Scientist: The target is the epsilon chain of ATP synthase, or possibly one domain of it. The site combines strands with neighbouring loops, offering hydrophobic side chains beside a pair of arginines. The binder is a nanobody, and numbering runs sequentially along each chain.

Target: MPLMTLKVLLPFEVFAVETNVSHIVVETAQGSFGLLPRRLDCVAALVPGILSFHSEAQGEVFLALDAGVLVKTGQTVVISARRALRGDDLSRLHDAIEQQFLTLDTQELAMRATMARLESGFMRRFASLHDRPL

Starting binder: QVQLVESGGGLVQSGDSLRLSCTASGRTSEIASMGWYRQAPGKRRELVADIYSNGITGYADSVKGRFTISRDNTKDTVYLQMNSLKPEDTAVYYCNAEVLYSGKDYWGKGTQVTVSS

The two are predicted to dock like this:
Amino acid sequence: MPLMTLKVLLPFEVFAVETNVSHIVVETAQGSFGLLPRRLDCVAALVPGILSFHSEAQGEVFLALDAGVLVKTGQTVVISARRALRGDDLSRLHDAIEQQFLTLDTQELAMRATMARLESGFMRRFASLHDRPL
Amino acid sequence: QVQLVESGGGLVQSGDSLRLSCTASGRTSEIASMGWYRQAPGKRRELVADIYSNGITGYADSVKGRFTISRDNTKDTVYLQMNSLKPEDTAVYYCNAEVLYSGKDYWGKGTQVTVSS
């Protein structure tokens, strides 16, 4: 069975390129979307949530993903998202989504200067601890 | 287990329409997607349309703009509306359902669609 290649792109970088992916699960406004290798080309609008994927090399992997678009073309799946975070703990990823990705609209203008200074993909996990070199 | 029953096939003329339906029963909550394959004599089975549990659809290039896949409110029945049928659409059409994590799939018995010129 041919497997998928997953690419996760952010505005300024390639966040992840994963090969031999057997399934991808993302969140849409209509619910979870489980993408499989044999399925036809599609486009999906994503809401902030957990992305999971499986590969033989890595097992089940989880990412926090901001709003974006998924495009499947053949066995290649490209996700373009505003932000993404890696993590080893689902609860920390859920917290990051709530704190960083699901902001209230009424406060968004006041927070633009603050959010522009946040560049790390692992913000919630390290709110009290800074893992950057220094 | 999941059981799939198709209906709606038949003989039509080029340019006509048909609507196929497929009803799923059993452990349907684990179905990630449902779709329609077709197999013409001497050809490999090909996926022509599918629909995910959240309503996202996909189409093969050969049927885009002519076929529409949809589901009912219960999500147990999937329809394939086939418009502007051509003789090359002649095939046995099979309903398929795929379960996410196991990769297991289920098949209906198929329904014949024949399009005369």

Colleague: All the structures and effects here come from computational predictions assessed at the interface, not from measurements.

Scientist: In the binder, CDR2's Thr57 grazes target Asp41 and Cys42, and CDR3's Asp105 forms a salt bridge with target Arg38. Would predicted binding be better or worse after T57D+D105N?

Colleague: Much worse, with no reliable pose. Placing a negative charge near target Asp41 and removing one from beside Arg38 could both hurt.

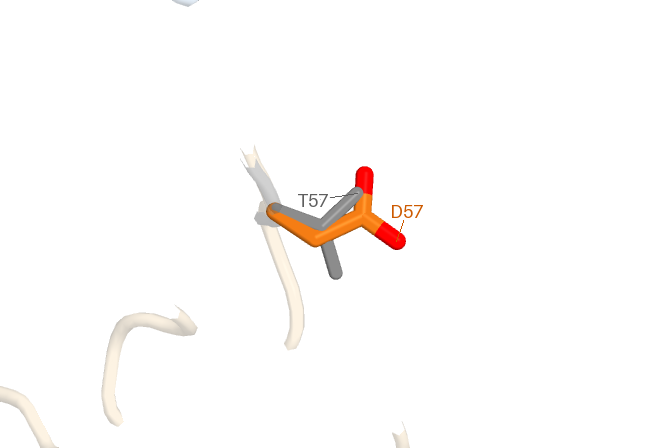
T57D laid onto the earlier pose, with old side chains gray, new ones orange and target residues blue, though none is close enough to draw here. Here and below, any dashes link polar atoms that lie close in one sampled model; the text goes by what most predictions agree on, which may be fewer bonds.

Scientist: Consider D50L. Asp50, in CDR2, rests against target Arg39 and Leu40 and hydrogen-bonds to the Leu40 backbone. Does the edit raise, lower or preserve modelled binding?

Colleague: It lowers it sharply, leaving the placement uncertain. Leucine's side chain cannot hydrogen-bond or complement an arginine's charge, which probably matters here.

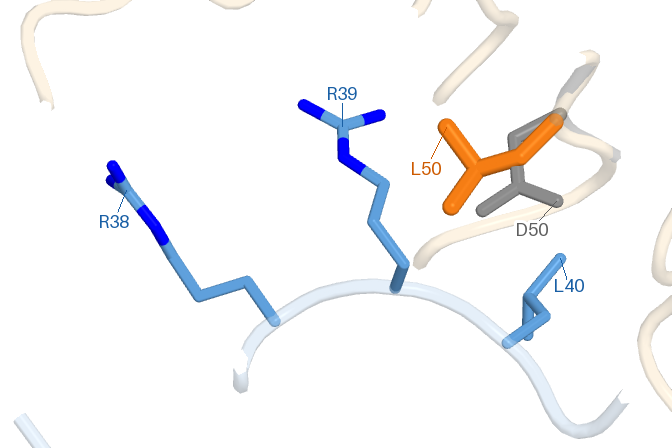
D50L laid onto the earlier pose, beside target Arg38, Arg39 and Leu40.

Scientist: CDR1's Met34 brushes target Arg39, and CDR2's Ser53 brushes target Ser32. Does predicted binding survive M34T+S53G intact?

Colleague: Yes, and it improves, so this becomes the baseline. Thr34 still just reaches target Arg39, and Gly53 has no lasting contact. The contacts explain neither the gain nor which edit supplies it.

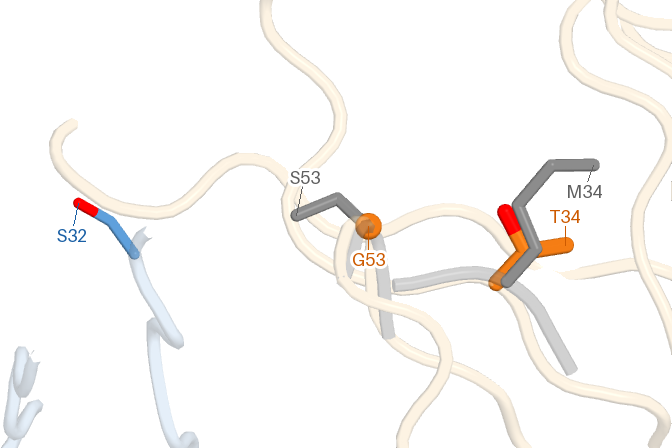
M34T+S53G, with target Ser32.

Scientist: If you tried T57A, trimming the threonine that grazes target Asp41 and Cys42, what would you anticipate?

Colleague: A predicted improvement, and we carry it forward. Ala57 only skims target Cys42, and binder Glu98 stops packing against target Arg39. Perhaps a small, nonpolar side chain sits more easily at this edge.

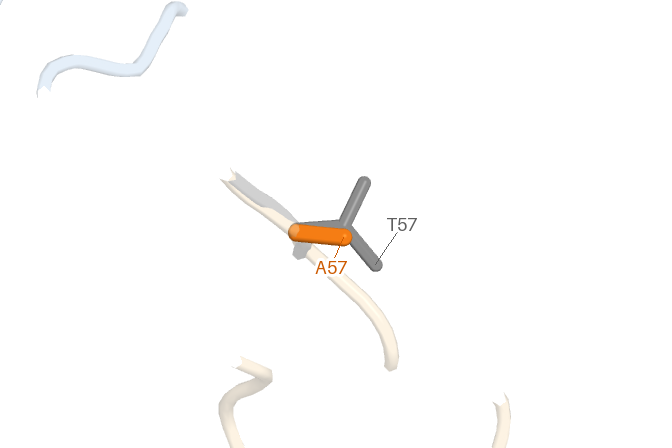
T57A, with the old binder laid onto the new pose and no target residue near enough to draw.

Scientist: CDR1's Ile31 has no regular contact, while CDR3's Leu100 lies against target His23, Gly34 and Leu36. Does the I31P+L100F variant enhance computed binding?

Colleague: No, it greatly reduces it, and no dependable pose emerges. Proline may distort CDR1, or phenylalanine may fit poorly in the leucine's place.

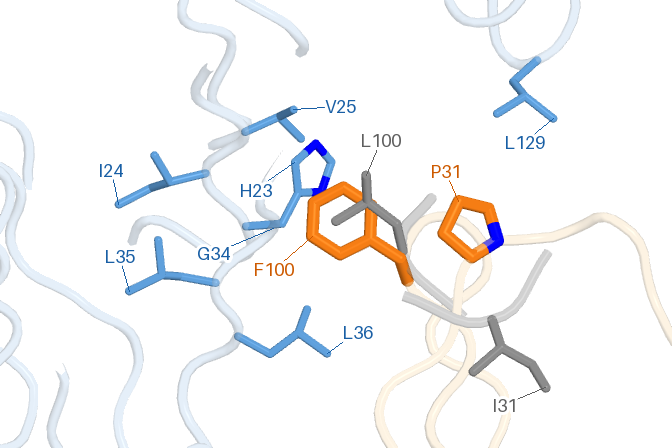
I31P+L100F, with target residues including His23, Val25, Gly34 and Leu36.

Scientist: Gly58, in CDR2, only just meets target Leu40 and Asp41. Would the binder be expected to do better or worse after G58R?

Colleague: Far worse, without a trustworthy pose. Arginine might seem a partner for target Asp41, but there is probably little room for a side chain.

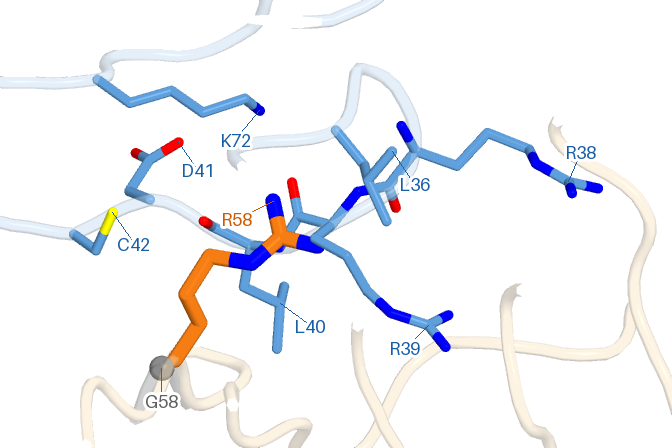
G58R laid onto the earlier pose, with target residues including Arg39, Leu40 and Asp41.

Scientist: Consider L100I, at the leucine touching target His23, Gly34 and Leu36. Does it raise, lower or preserve predicted binding?

Colleague: It lowers it greatly. Ile100 touches the same residues, and binder Glu98 regains its packing with target Arg39, so the contacts don't explain the drop. Isoleucine branches closer to the backbone, which may spoil the fit.

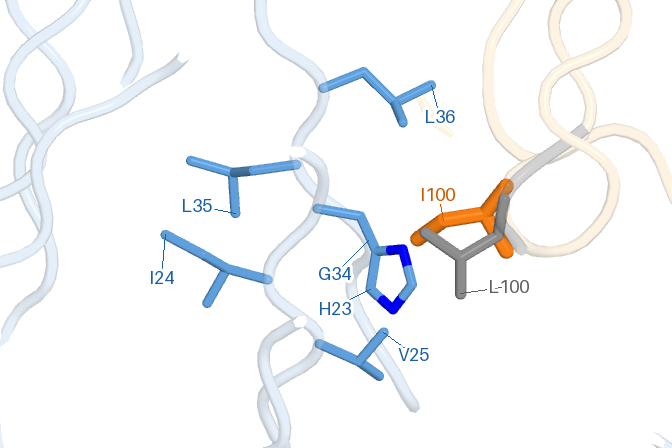
L100I, with target residues including His23, Gly34 and Leu36.

Scientist: Thr34 lightly touches target Arg39, and Asp105 pairs with target Arg38. Does modelled binding come through T34R+D105F intact?

Colleague: No, it weakens severely. Arg34 stays peripheral, Phe105 merely packs against target Arg38, and binder Asn96 loses a backbone hydrogen bond to target Arg39. Losing the salt bridge and adding positive charge near arginines are both plausible causes.

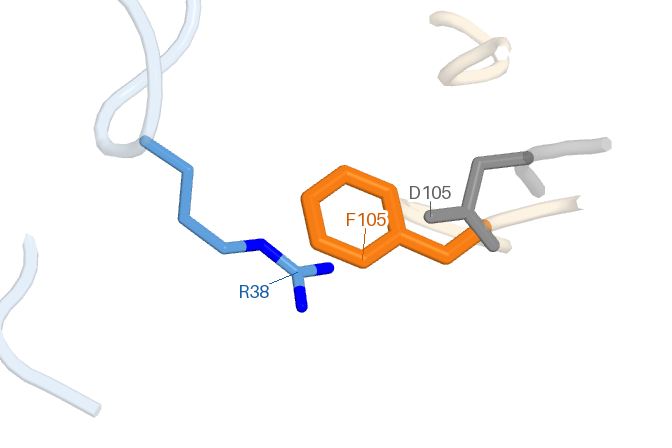
D105F, with target Arg38.

Scientist: Thr34 and CDR3's Ala97 both skim target Arg39. What would you anticipate from T34F+A97S?

Colleague: A steep predicted decline. Both replacements still only skim it. Binder Glu98 gains packing with target Arg38, but binder Asn96 again loses its bond to Arg39. A bulky residue at 34 may disturb the nanobody's core, though the serine could contribute.

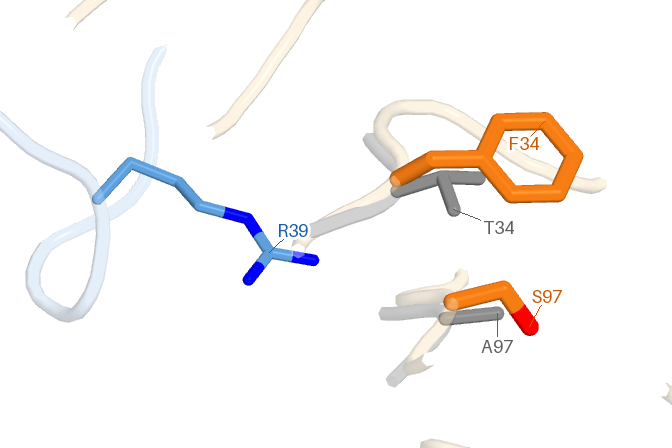
T34F+A97S, with target Arg39.

Scientist: CDR1's Ser33 packs against target Arg39 and hydrogen-bonds to it, including through the backbone. Does S33G enhance predicted binding?

Colleague: No, it reduces it drastically, and the pose becomes uncertain. Glycine removes the hydroxyl and may also loosen the loop.

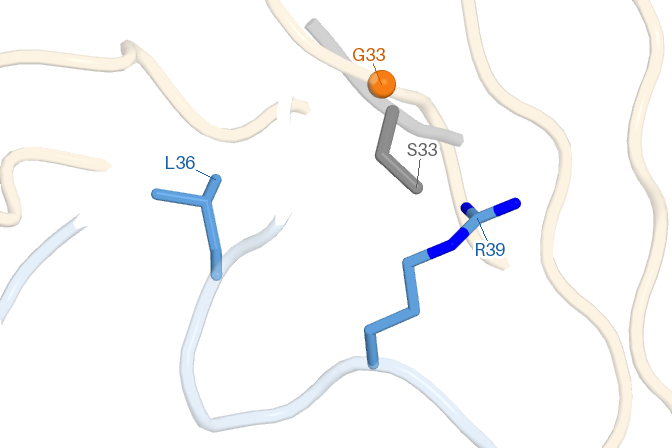
S33G, with target Leu36 and Arg39.

Scientist: Next door, Ala32 grazes target Gly34 and Leu36. Would computed binding be better or worse after A32S?

Colleague: Worse. Ser32 grazes only Leu36. Binder Glu98 gains packing with target Arg39, but binder Ser33 loses its packing and backbone bond there, and binder Tyr52 loses its bond to the target Leu36 backbone. The added hydroxyl may nudge these neighbours out of position.

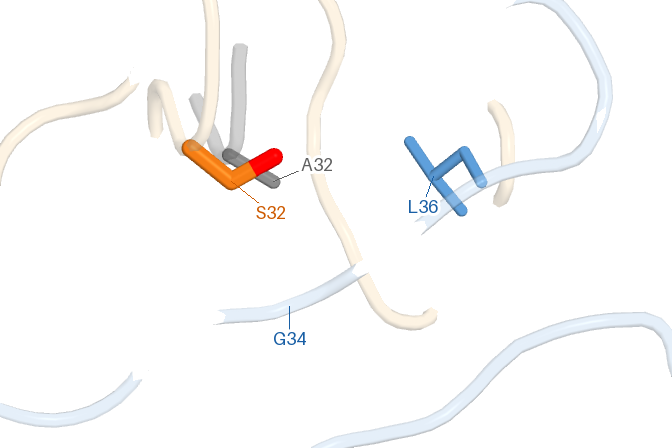
A32S, with target Gly34 and Leu36.

Scientist: Consider Y52S+Y101Q. CDR2's Tyr52 covers target Phe33, Gly34, Leu35 and Arg39 and bonds to the Leu36 backbone, while CDR3's Tyr101 leans on target His23. Is predicted binding raised, lowered or preserved?

Colleague: Raised, making this the baseline. Ser52 touches only target Phe33, Gln101 has no persistent contact, and binder Ser33 gives up its bonds and packing with target Arg39. However, Arg39 gains a salt bridge with binder Asp50 and a backbone hydrogen bond with binder Ile56, while binder Glu98 packs against target Arg38. Removing the ring at 52 may let Arg39 settle differently, but neither edit is tested alone.

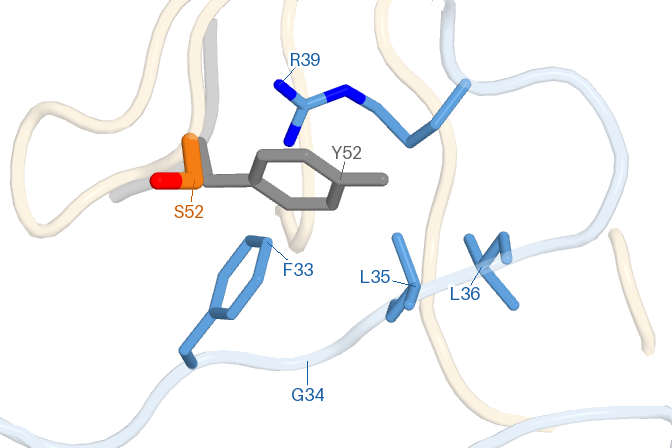
Y52S, with target Phe33, Gly34, Leu35, Leu36 and Arg39.

Scientist: Asp50 now has that salt bridge, besides its packing and its bond to the target Leu40 backbone. Does expected binding survive D50N intact?

Colleague: No, it weakens greatly. Asn50 keeps the packing and hydrogen-bonds to target Arg39 and the Arg38 and Leu40 backbones, and binder Asn54 gains a bond to the target Gly31 backbone. Neutral hydrogen bonds apparently cannot replace the charge.

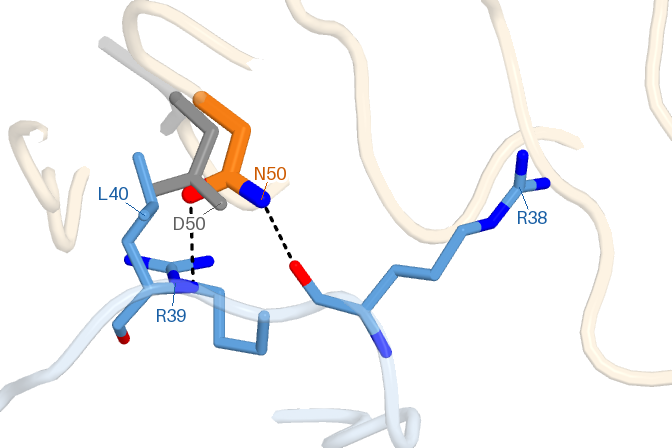
D50N, with target Arg38, Arg39 and Leu40.

Scientist: CDR2's Ile56 sits against target Phe33, Cys42 and Ala44 and has that backbone bond to Arg39. Gly58 brushes target Arg39, Leu40 and Asp41. What would you anticipate from I56L+G58A?

Colleague: A predicted decline. Leu56 keeps those contacts, Ala58 presses on target Leu40, and binder Asn54 reaches target Gly31, but binder Leu100 leaves target Gly34. The added methyl or the altered branching may shift the binder.

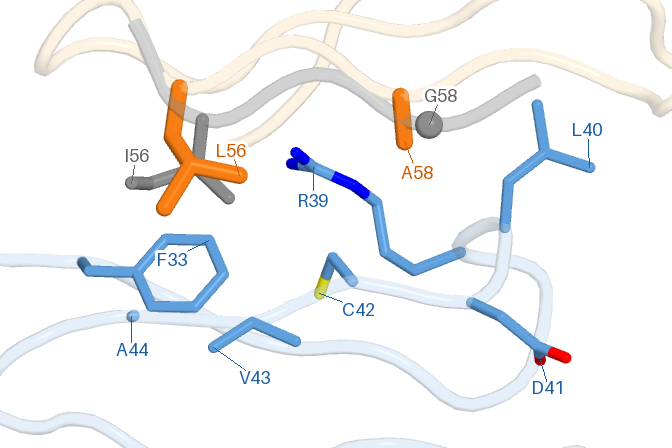
I56L+G58A, with target residues including Phe33, Leu40, Cys42 and Ala44.

Scientist: Ala32 skims target Gly34 and Leu36, while CDR2's Asn54 hydrogen-bonds to target Thr28 and rests on Gln30 and Phe33. Does A32G+N54D enhance modelled binding?

Colleague: No, it cuts it heavily, with no credible pose. Glycine could loosen CDR1, and aspartate lacks asparagine's amide donor, so either may be responsible.

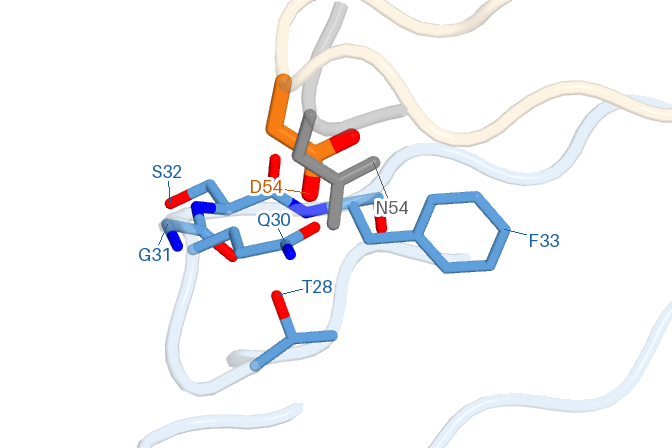
N54D, with target Thr28, Gln30, Gly31, Ser32 and Phe33.

Scientist: Ser33 now only grazes target Arg39, and Leu100 meets target His23, Val25, Gly34 and Leu36. Would predicted binding be better or worse after S33P+L100I?

Colleague: Much worse. Pro33 makes no stable contact, and Ile100 misses target Val25. Binder Asn54 gains a bond to the target Gly31 backbone, while binder Ile56 leaves target Cys42. L100I hurts on its own in an earlier baseline, so proline's share is unclear.

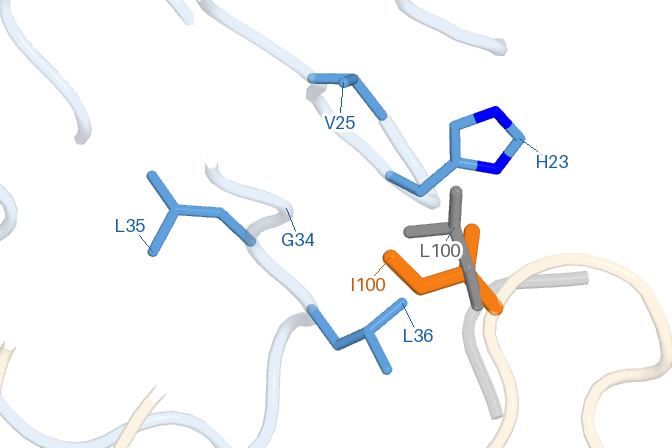
L100I, with target His23, Val25, Gly34, Leu35 and Leu36.

Scientist: Consider S52E+V99Y. Ser52 touches target Phe33, and CDR3's Val99 brushes target Leu36. Does that raise, lower or preserve computed binding?

Colleague: It lowers it sharply. Glu52 adds packing with target Arg39 and a bond to the Gly34 backbone, while Tyr99 stays marginal. Binder Asn54 bonds to the target Ser32 backbone but leaves Phe33, and binder Ile56 and Glu98 lose packing with target Cys42 and Arg38, respectively. The larger side chains may displace useful contacts.

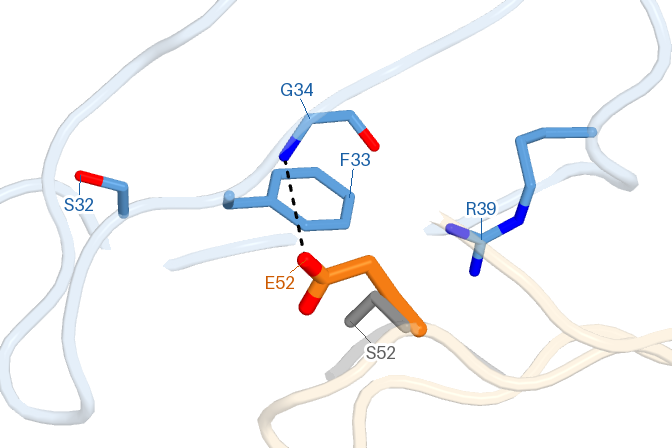
S52E, with target Ser32, Phe33, Gly34 and Arg39.

Scientist: Asp50 pairs with target Arg39 and bonds to the Leu40 backbone, and Ala57 skims target Arg39, Asp41 and Cys42. Does predicted binding survive D50E+A57N intact?

Colleague: No, it weakens drastically, and the placement is unreliable. Glutamate keeps the charge but may reach too far, or asparagine may crowd position 57.

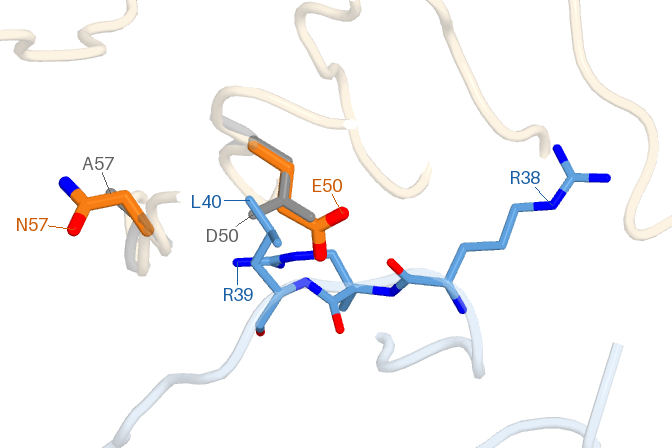
D50E+A57N laid onto the earlier pose, beside target Arg38, Arg39 and Leu40.

Scientist: Which design is best overall?

Colleague: The one carrying M34T+Y52S+S53G+T57A+Y101Q. It is predicted to bind far better than the start, with a confidently modelled interface.

Final binder: QVQLVESGGGLVQSGDSLRLSCTASGRTSEIASTGWYRQAPGKRRELVADISGNGIAGYADSVKGRFTISRDNTKDTVYLQMNSLKPEDTAVYYCNAEVLQSGKDYWGKGTQVTVSS

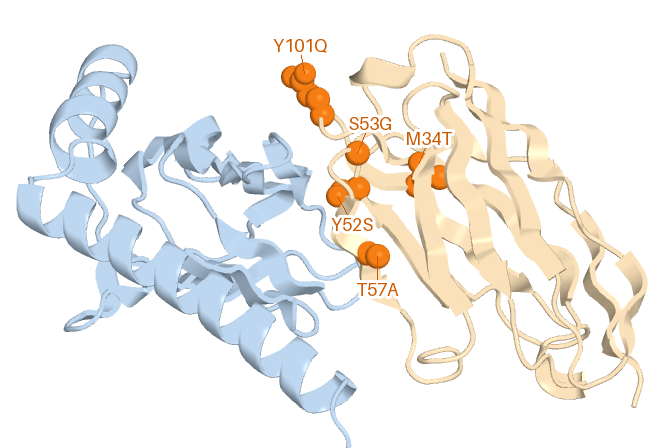
The final complex, with the target pale blue, the binder pale orange and side chains that differ from the start as orange spheres.

Scientist: So what does this target want from a binder?

Colleague: The predictions favor acidic partners for its arginines. Binder Asp50 pairs with target Arg39 and bonds to the Leu40 backbone, while binder Glu98 and Asp105 pair with target Arg38. Position 50 has the firmest evidence, since both neutral replacements fare badly alone.

They also favor well-fitted hydrophobic side chains: binder Leu100 on target His23, Val25, Gly34 and Leu36, binder Ile56 on target Phe33, Cys42 and Ala44, and framework Leu47 on target Leu40. Binder Asn54 adds a hydrogen bond to target Thr28.

Around these, the favored binder residues are small: Ala32, Ser33, Ala57 and Gly58, plus Thr34, Ser52 and Gly53, whose support comes from paired edits. The predictions argue against neutralizing position 50, adding bulk at 34, 57 or 58, putting glycine or proline at 33, and treating leucine and isoleucine as interchangeable.